The target was Streptomycetaceae small ribosomal subunit protein bS18: MPRKPDTKTGRKPDRKTGRSPAKDRANPLDRAGVEYIDYKDTDLLRKFLSDRGKIRSRRVTRVTAQQQRRLSRAIKNAREMALLPYGSR

The starting binder was a nanobody: QVQLVQSGGGLVQAGGSLRLSCAASVRISDIDGIGWYRQAPGKQRELVADIFSTGLKIYADSGKGRFTISRDNAKNTVYLQMNRLKPEDTAVYYCHAFFFRRGRENAWGQGTQVTVSS

Co-folded model of the target and the binder:
């Protein structure tokens, strides 16, 4: 079946979502058990910013694509709330 | 409460090397990140290098290629090897222990002066 990926039973309902059970990719956020990225936690956010204020690439930080998007939103919110400076000038 | 005790530092000629040490009161594998910041007179404190509990290392551009962060879990100690030092590296260097989850208190070492003479 084209939309149901192998509708041979479909997706099992007991499949876990959202979590890497083993934290096996040495991801610092997963290792620390961080599920929520708070824009007010500027100390955390700064760990993922370069000297020039750019968000470090996922190649360097090993965060997931979803975590990268959440970091980007949190950093933007922190800057709008004057909790972090805008990038290097 | 994590306590950090720094050692190393001092006066060195330009081009020289220093090794800073930071001993933690707990196992460093239990700290999410530990690293080094520096503050020169009249400047804001800035990151130099971090090492996460996963072993991932991050370096600031100012010392990239010259500075190396490492750890010795058996000694609960993190090191910063600083090579080819420049007068611009003159600052007070602080060790910092960081926890990603809120509710765990971050900690700073007492600071150590590094002075690089021209």
């Amino acid at each position: 079946m084209p939309r149901k990926p192998d509708t041979k039973t479909g997706r099992k309902p007991d499949r876990k979502t959202g979590r890497s059970p083993a934290k096996d990719r040495a991801n610092p956020l997963d290792r620390a058990g961080v599920e929520y990225i708070d824009y007010k936690d500027t100390d955390l956010l700064r760990k993922f910013l370069s000297d020039r204020g750019k968000i470090r690439s996922r190649r360097v930080t090993r965060v997931t694509a979803q975590q990268q998007r959440r970091l980007s939103r949190a950093i933007k919110n922190a800057r709008e709330m004057a909790l972090l400076p805008y990038g290097s000038r | 409460q994590v306590q950090l005790v720094q050692s190393g530092g001092g006066l060195v000629q330009a081009g020289g090397s220093l090794r800073l040490s930071c001993a933690a009161s707990v196992r460093i594998s239990d700290i999410d990140g530990i690293g080094w910041y520096r503050q020169a007179p009249g400047k804001q404190r800035e990151l130099v290098a971090d090492i996460f509990s996963t072993g991932l290392k991050i370096y600031a551009d100012s010392g990239k290629g010259r500075f190396t962060i490492s750890r010795d879990n058996a000694k609960n100690t993190v090191y910063l090897q600083m090579n080819r030092l420049k007068p611009e590296d003159t600052a007070v260097y602080y060790c910092h222990a960081f926890f990603f989850r809120r509710g765990r208190e971050n900690a700073w070492g007492q600071g150590t002066q590094v002075t690089v003479s021209s």

Residues are numbered sequentially along each chain, not by an antibody scheme. All structures and effects on binding described here were computed, and however credible they seem, none was measured.

The site combined nonpolar residues on the target's helices, including P28, A32 and L44, with charged neighbours such as R31, D43 and K47. In the binder's CDR3, F100 lay against the nonpolar patch and F98 against target D43, L44 and K47. Target K47 also formed a salt bridge with CDR2 residue D50 and a hydrogen bond with framework residue Y37.

Round 1 introduced D32→F, S53→Y, T54→L and F100→I into the binder. D32 had touched target A32, S53 and T54 had bordered target R31, and F100 had covered the nonpolar patch. Predicted binding was greatly reduced, and the starting design remained the baseline. The variant could not be placed reliably, and no single mutation could be blamed.

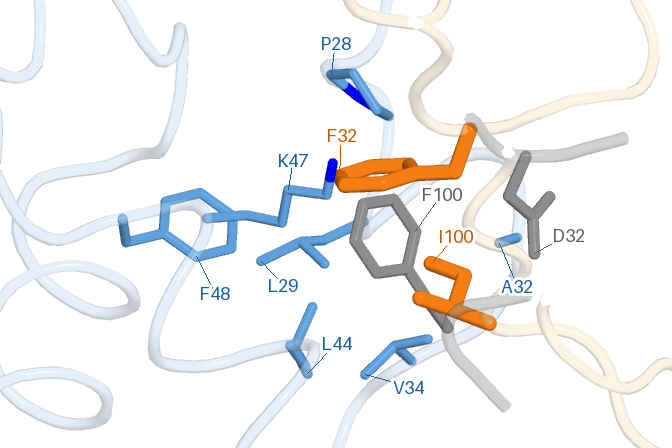
Binder F100→I and D32→F near target P28, A32, L44 and K47, with old side chains gray, new ones orange and target residues blue. Only one of the repeated predictions is pictured each time, with dashes for its possible hydrogen bonds; the text goes by what most predictions agree on, which may be fewer bonds.

Round 2 combined F52→V, T54→Y, I58→E and R101→N. On the target, F52 had contacted P28, T54 had met A26 and R31, I58 had reached R56, and R101 had touched G33. Computed binding went down. The binder adopted a different pose, with V52 against target V60, and Y54 against target R62 and hydrogen-bonded to the target backbone at R59 and V60. E58 and N101 made only glancing contact, so the new interactions apparently did not repay those lost.

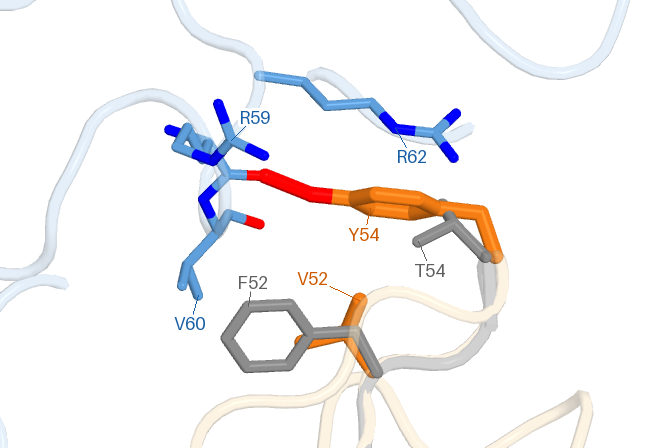
Binder T54→Y and F52→V near target R59, V60 and R62, with the old binder superimposed on the new pose.

Round 3 paired T54→A with F100→L. T54 had rested on target A26 and R31, and F100 on target P28, L29, A32, V34, L44, K47 and F48. Predicted binding was improved, and this variant became the baseline. A54 kept threonine's partners and added target P28, L100 retained target P28, A32 and L44, and binder R101 gained target V34. The smaller alanine may have let CDR2 settle closer, although the two mutations were not tested separately.

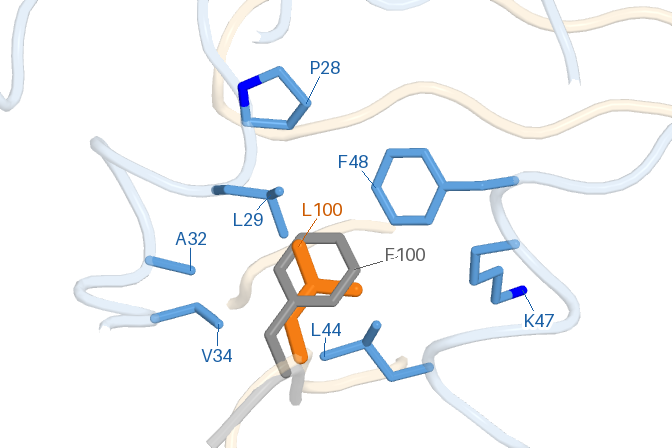
Binder F100→L among target P28, L29, A32, V34, L44, K47 and F48.

Round 4 tested S29→G, D50→G, F52→W and R101→K. S29 had grazed target R31, D50 had paired with target K47, F52 had met target P28, and R101 had lain along target G33 and V34. The variant was predicted to bind much worse and was dropped. No dependable complex emerged, possibly because the salt bridge was removed or tryptophan crowded the proline.

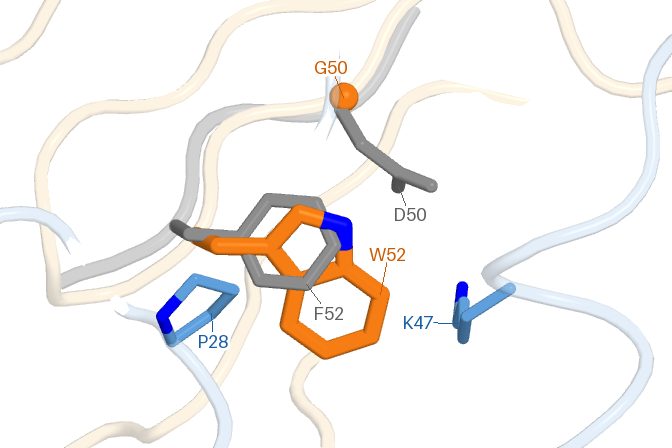
Binder F52→W and D50→G beside target P28 and K47, overlaid on the baseline pose.

In round 5 the mutations were D50→S, S53→Y, L56→N and R102→L. The original residues had contacted target K47, R31 (faintly), T61 and D41, respectively. Computed binding fell sharply, leaving the binder's position uncertain. Serine could not replace the charge facing target K47, which was one plausible cause among several.

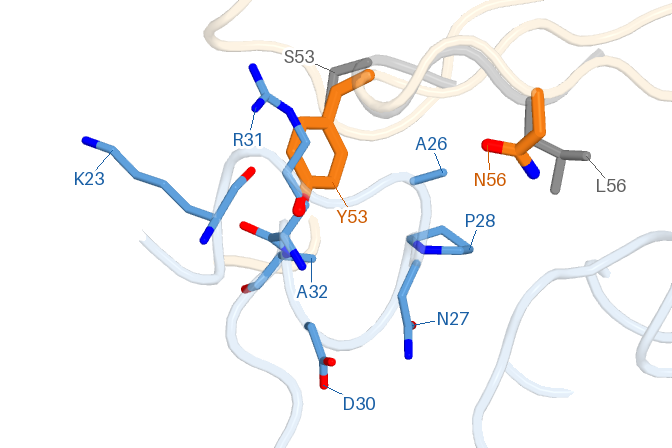
Binder L56→N and S53→Y near target A26, P28 and R31, overlaid on the baseline pose.

Round 6 made D32→N, A54→G, L56→I and R104→A. D32 had touched target A32, A54 target A26, P28 and R31, and L56 target T61, while R104 had no consistent partner. The set was predicted to be strongly deleterious. There was no trustworthy pose to explain this, though glycine may have cost packing and loosened CDR2.

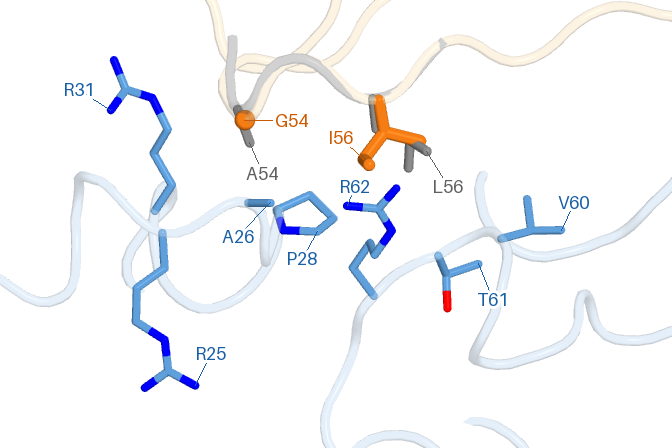
Binder L56→I and A54→G near target A26, P28, R31 and T61, overlaid on the baseline pose.

Round 7 joined the reversion A54→T to L100→I. A54 had sat against target A26, P28 and R31, and L100 against target P28, A32 and L44. Predicted binding was greatly reduced, and the complex became ill defined. This variant differed from the starting design only in having isoleucine for phenylalanine at position 100. Isoleucine branches next to the backbone, a shape that probably suited the loop or the patch poorly.

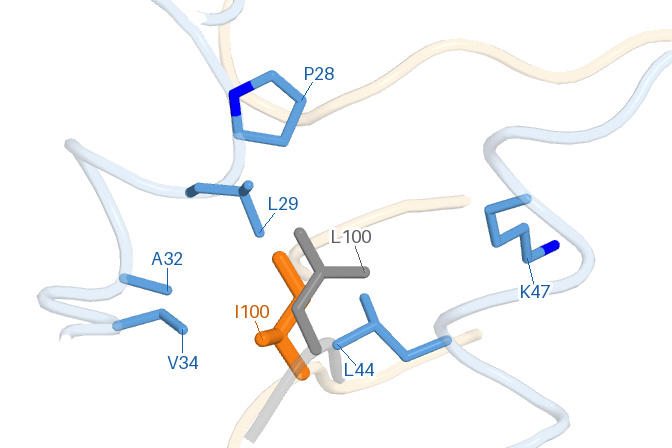
Binder L100→I facing target P28, A32, V34 and L44.

Round 8 tried S53→G, at the edge of target R31, with L100→A, on the nonpolar patch. Computed binding went down steeply, and no reliable pose was found. A methyl group was probably too short to span target P28, A32 and L44, although the glycine may also have contributed.

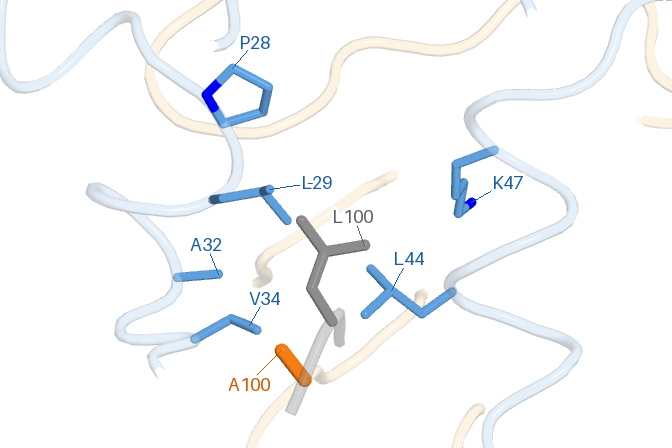
Binder L100→A facing target P28, A32, V34 and L44.

Round 9 changed the partner of target K47 with D50→W and the residue on the nonpolar patch with L100→M. The pair was predicted to be highly deleterious, and its contacts could not be assigned. Tryptophan replaced a salt-bridging carboxylate with a bulky ring, which may have been enough, so methionine could not be judged by itself.

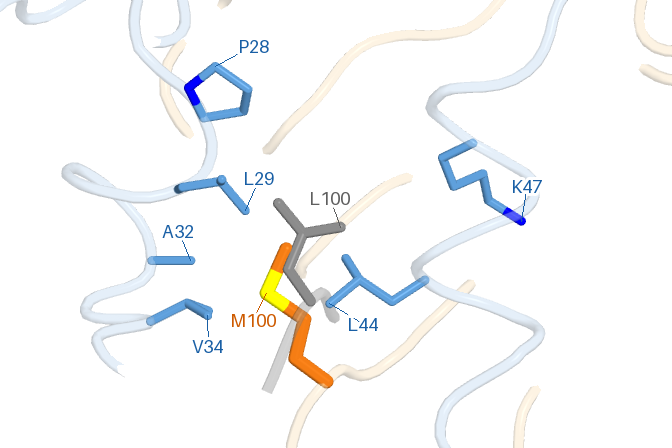
Binder L100→M near target P28, A32, L44 and K47.

Round 10 applied D32→T and L100→G to residues that had shared target A32, with L100 also touching target P28 and L44. This variant was predicted to bind far worse and had no settled placement. Removing the side chain at position 100 presumably left the patch uncovered.

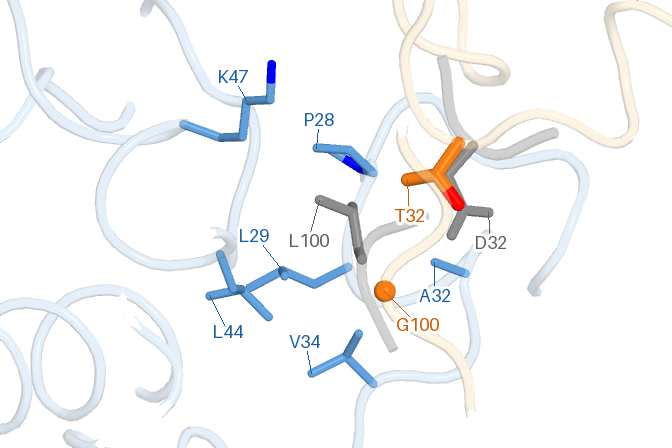
Binder L100→G and D32→T near target P28, A32 and L44, overlaid on the baseline pose.

Round 11 comprised D32→F, A54→L, L56→V and R101→M. D32, A54 and R101 had lined the target stretch from A26 to V34, and L56 had touched target T61. Predicted binding was much reduced, so the round 3 design stayed the baseline. No credible pose resulted, perhaps because there was too little room for larger residues at binder positions 32 and 54.

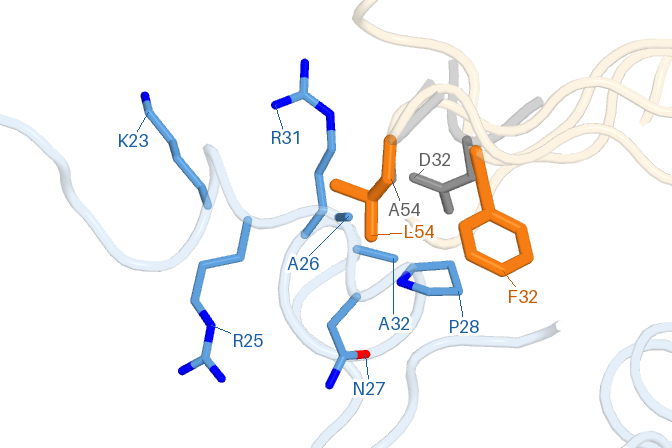
Binder A54→L and D32→F near target A26, P28, R31 and A32, overlaid on the baseline pose.

Round 12 introduced S29→R, S53→D, F98→H and L100→F. Both serines had only brushed target R31, F98 had leaned on target K47, and L100 on target P28, A32 and L44. Computed binding went up, and all four mutations entered the baseline.

D53 formed a salt bridge with target R31. H98 hydrogen-bonded to target D41 while lying against D43, L44 and K47, and F100 added target V34 and K47 to leucine's contacts. The framework also engaged target D43, through a hydrogen bond from Y37 to its backbone and a salt bridge from R45. Binder A54 lost target A26, and binder R102 lost target D41. Better polar pairing around a more fully covered patch probably outweighed these losses and the like charges of binder R29 and target R31, but no mutation could be credited alone.

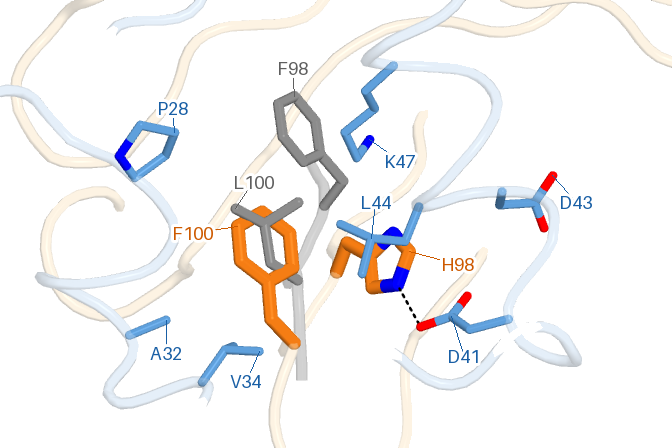
Binder L100→F and F98→H among target P28, V34, D41, D43, L44 and K47.

Round 13 tested D50→L, D53→W, F100→L and R101→Q. The aspartates had paired with target K47 and R31, F100 had covered the patch, and R101 had followed target A32, G33 and V34. Together these were predicted to be severely deleterious, and the binder could not be positioned with confidence. Losing both salt bridges was a likely cause.

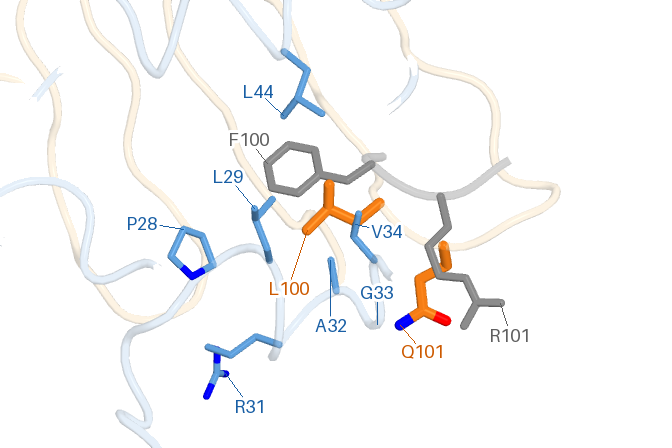
Binder F100→L and R101→Q near target P28, A32, G33 and V34, overlaid on the baseline pose.

Round 14 altered CDR1 with R29→D and D32→V. R29 had been close to target R31, and D32 had touched target A32. Computed binding dropped markedly, with no dependable pose. The earlier contacts did not explain this, since an apparent repulsion had been removed. D32 may have mattered more than its modest contact suggested, as every variant replacing it had fared badly, though always alongside other mutations.

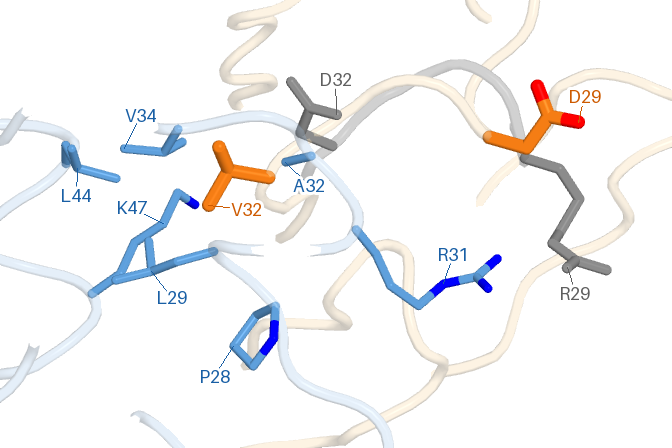
Binder D32→V and R29→D near target P28, R31 and A32.

Round 15 combined A54→R, L56→Y, I58→L and R101→M. A54 had contacted target R31, L56 target T61 and R62, I58 target R56, and R101 target A32 through V34. The variant was predicted to bind far worse, and its interface was unresolved. A large positive side chain beside target R31 may have been unfavorable, as may the added bulk of tyrosine.

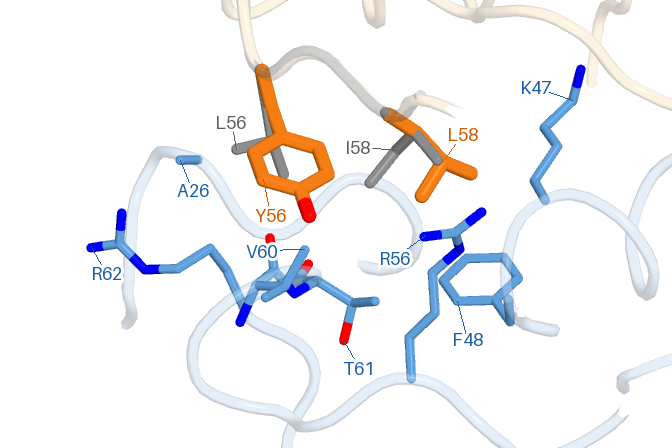
Binder L56→Y and I58→L near target R56, V60, T61 and R62, overlaid on the baseline pose.

Round 16 made D53→S, L56→G, H98→F and F100→L. D53 had paired with target R31, L56 had touched target T61 and R62, H98 had bonded to target D41, and F100 had covered the patch. Predicted binding was greatly reduced, and no reliable complex was obtained. Three mutations restored residues of the round 3 design, which had a defined pose. This pointed to the loss of L56, or to binder R29 being poorly tolerated without its round 12 companions.

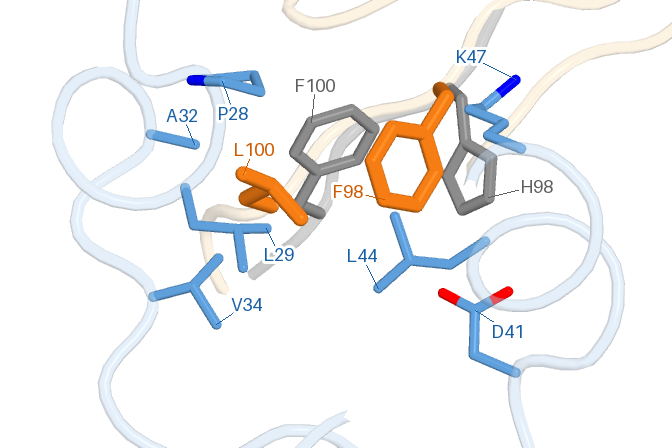
Binder F100→L and H98→F near target P28, D41, L44 and K47, overlaid on the baseline pose.

The best design was that of round 12: QVQLVQSGGGLVQAGGSLRLSCAASVRIRDIDGIGWYRQAPGKQRELVADIFDAGLKIYADSGKGRFTISRDNAKNTVYLQMNRLKPEDTAVYYCHAHFFRRGRENAWGQGTQVTVSS

It carried S29→R, S53→D, T54→A and F98→H, with position 100 back at phenylalanine. It was predicted to bind far better than the starting nanobody, with moderate confidence in the modelled interface.

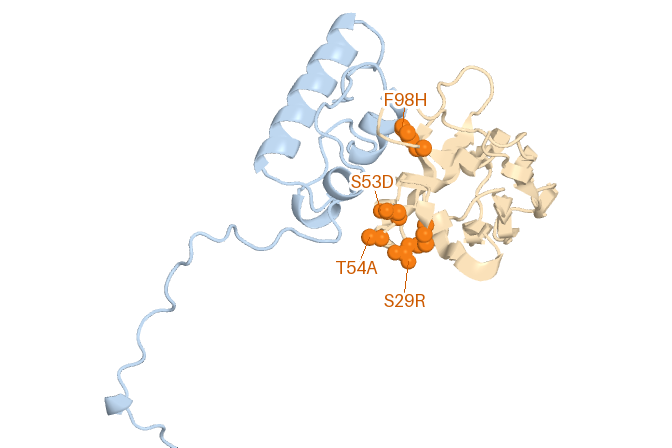
The final complex, with the target pale blue, the binder pale orange and side chains that differ from the start as orange spheres.

Overall, the predictions favored phenylalanine, or in one setting leucine, at binder position 100 over target P28, A32 and L44. Around this core they favored aspartates at 50 and 53 for target K47 and R31, histidine at 98 for target D41, and framework Y37 and R45 for target D43. A small residue at 54, nonpolar F52, L56 and I58, and retained D32 and R101 completed the preferred binder surface. Mostly on the evidence of combined mutations, the predictions argued against isoleucine or very small residues at 100, bulky residues at 53 and 54, and loss of the aspartates at 32 and 50.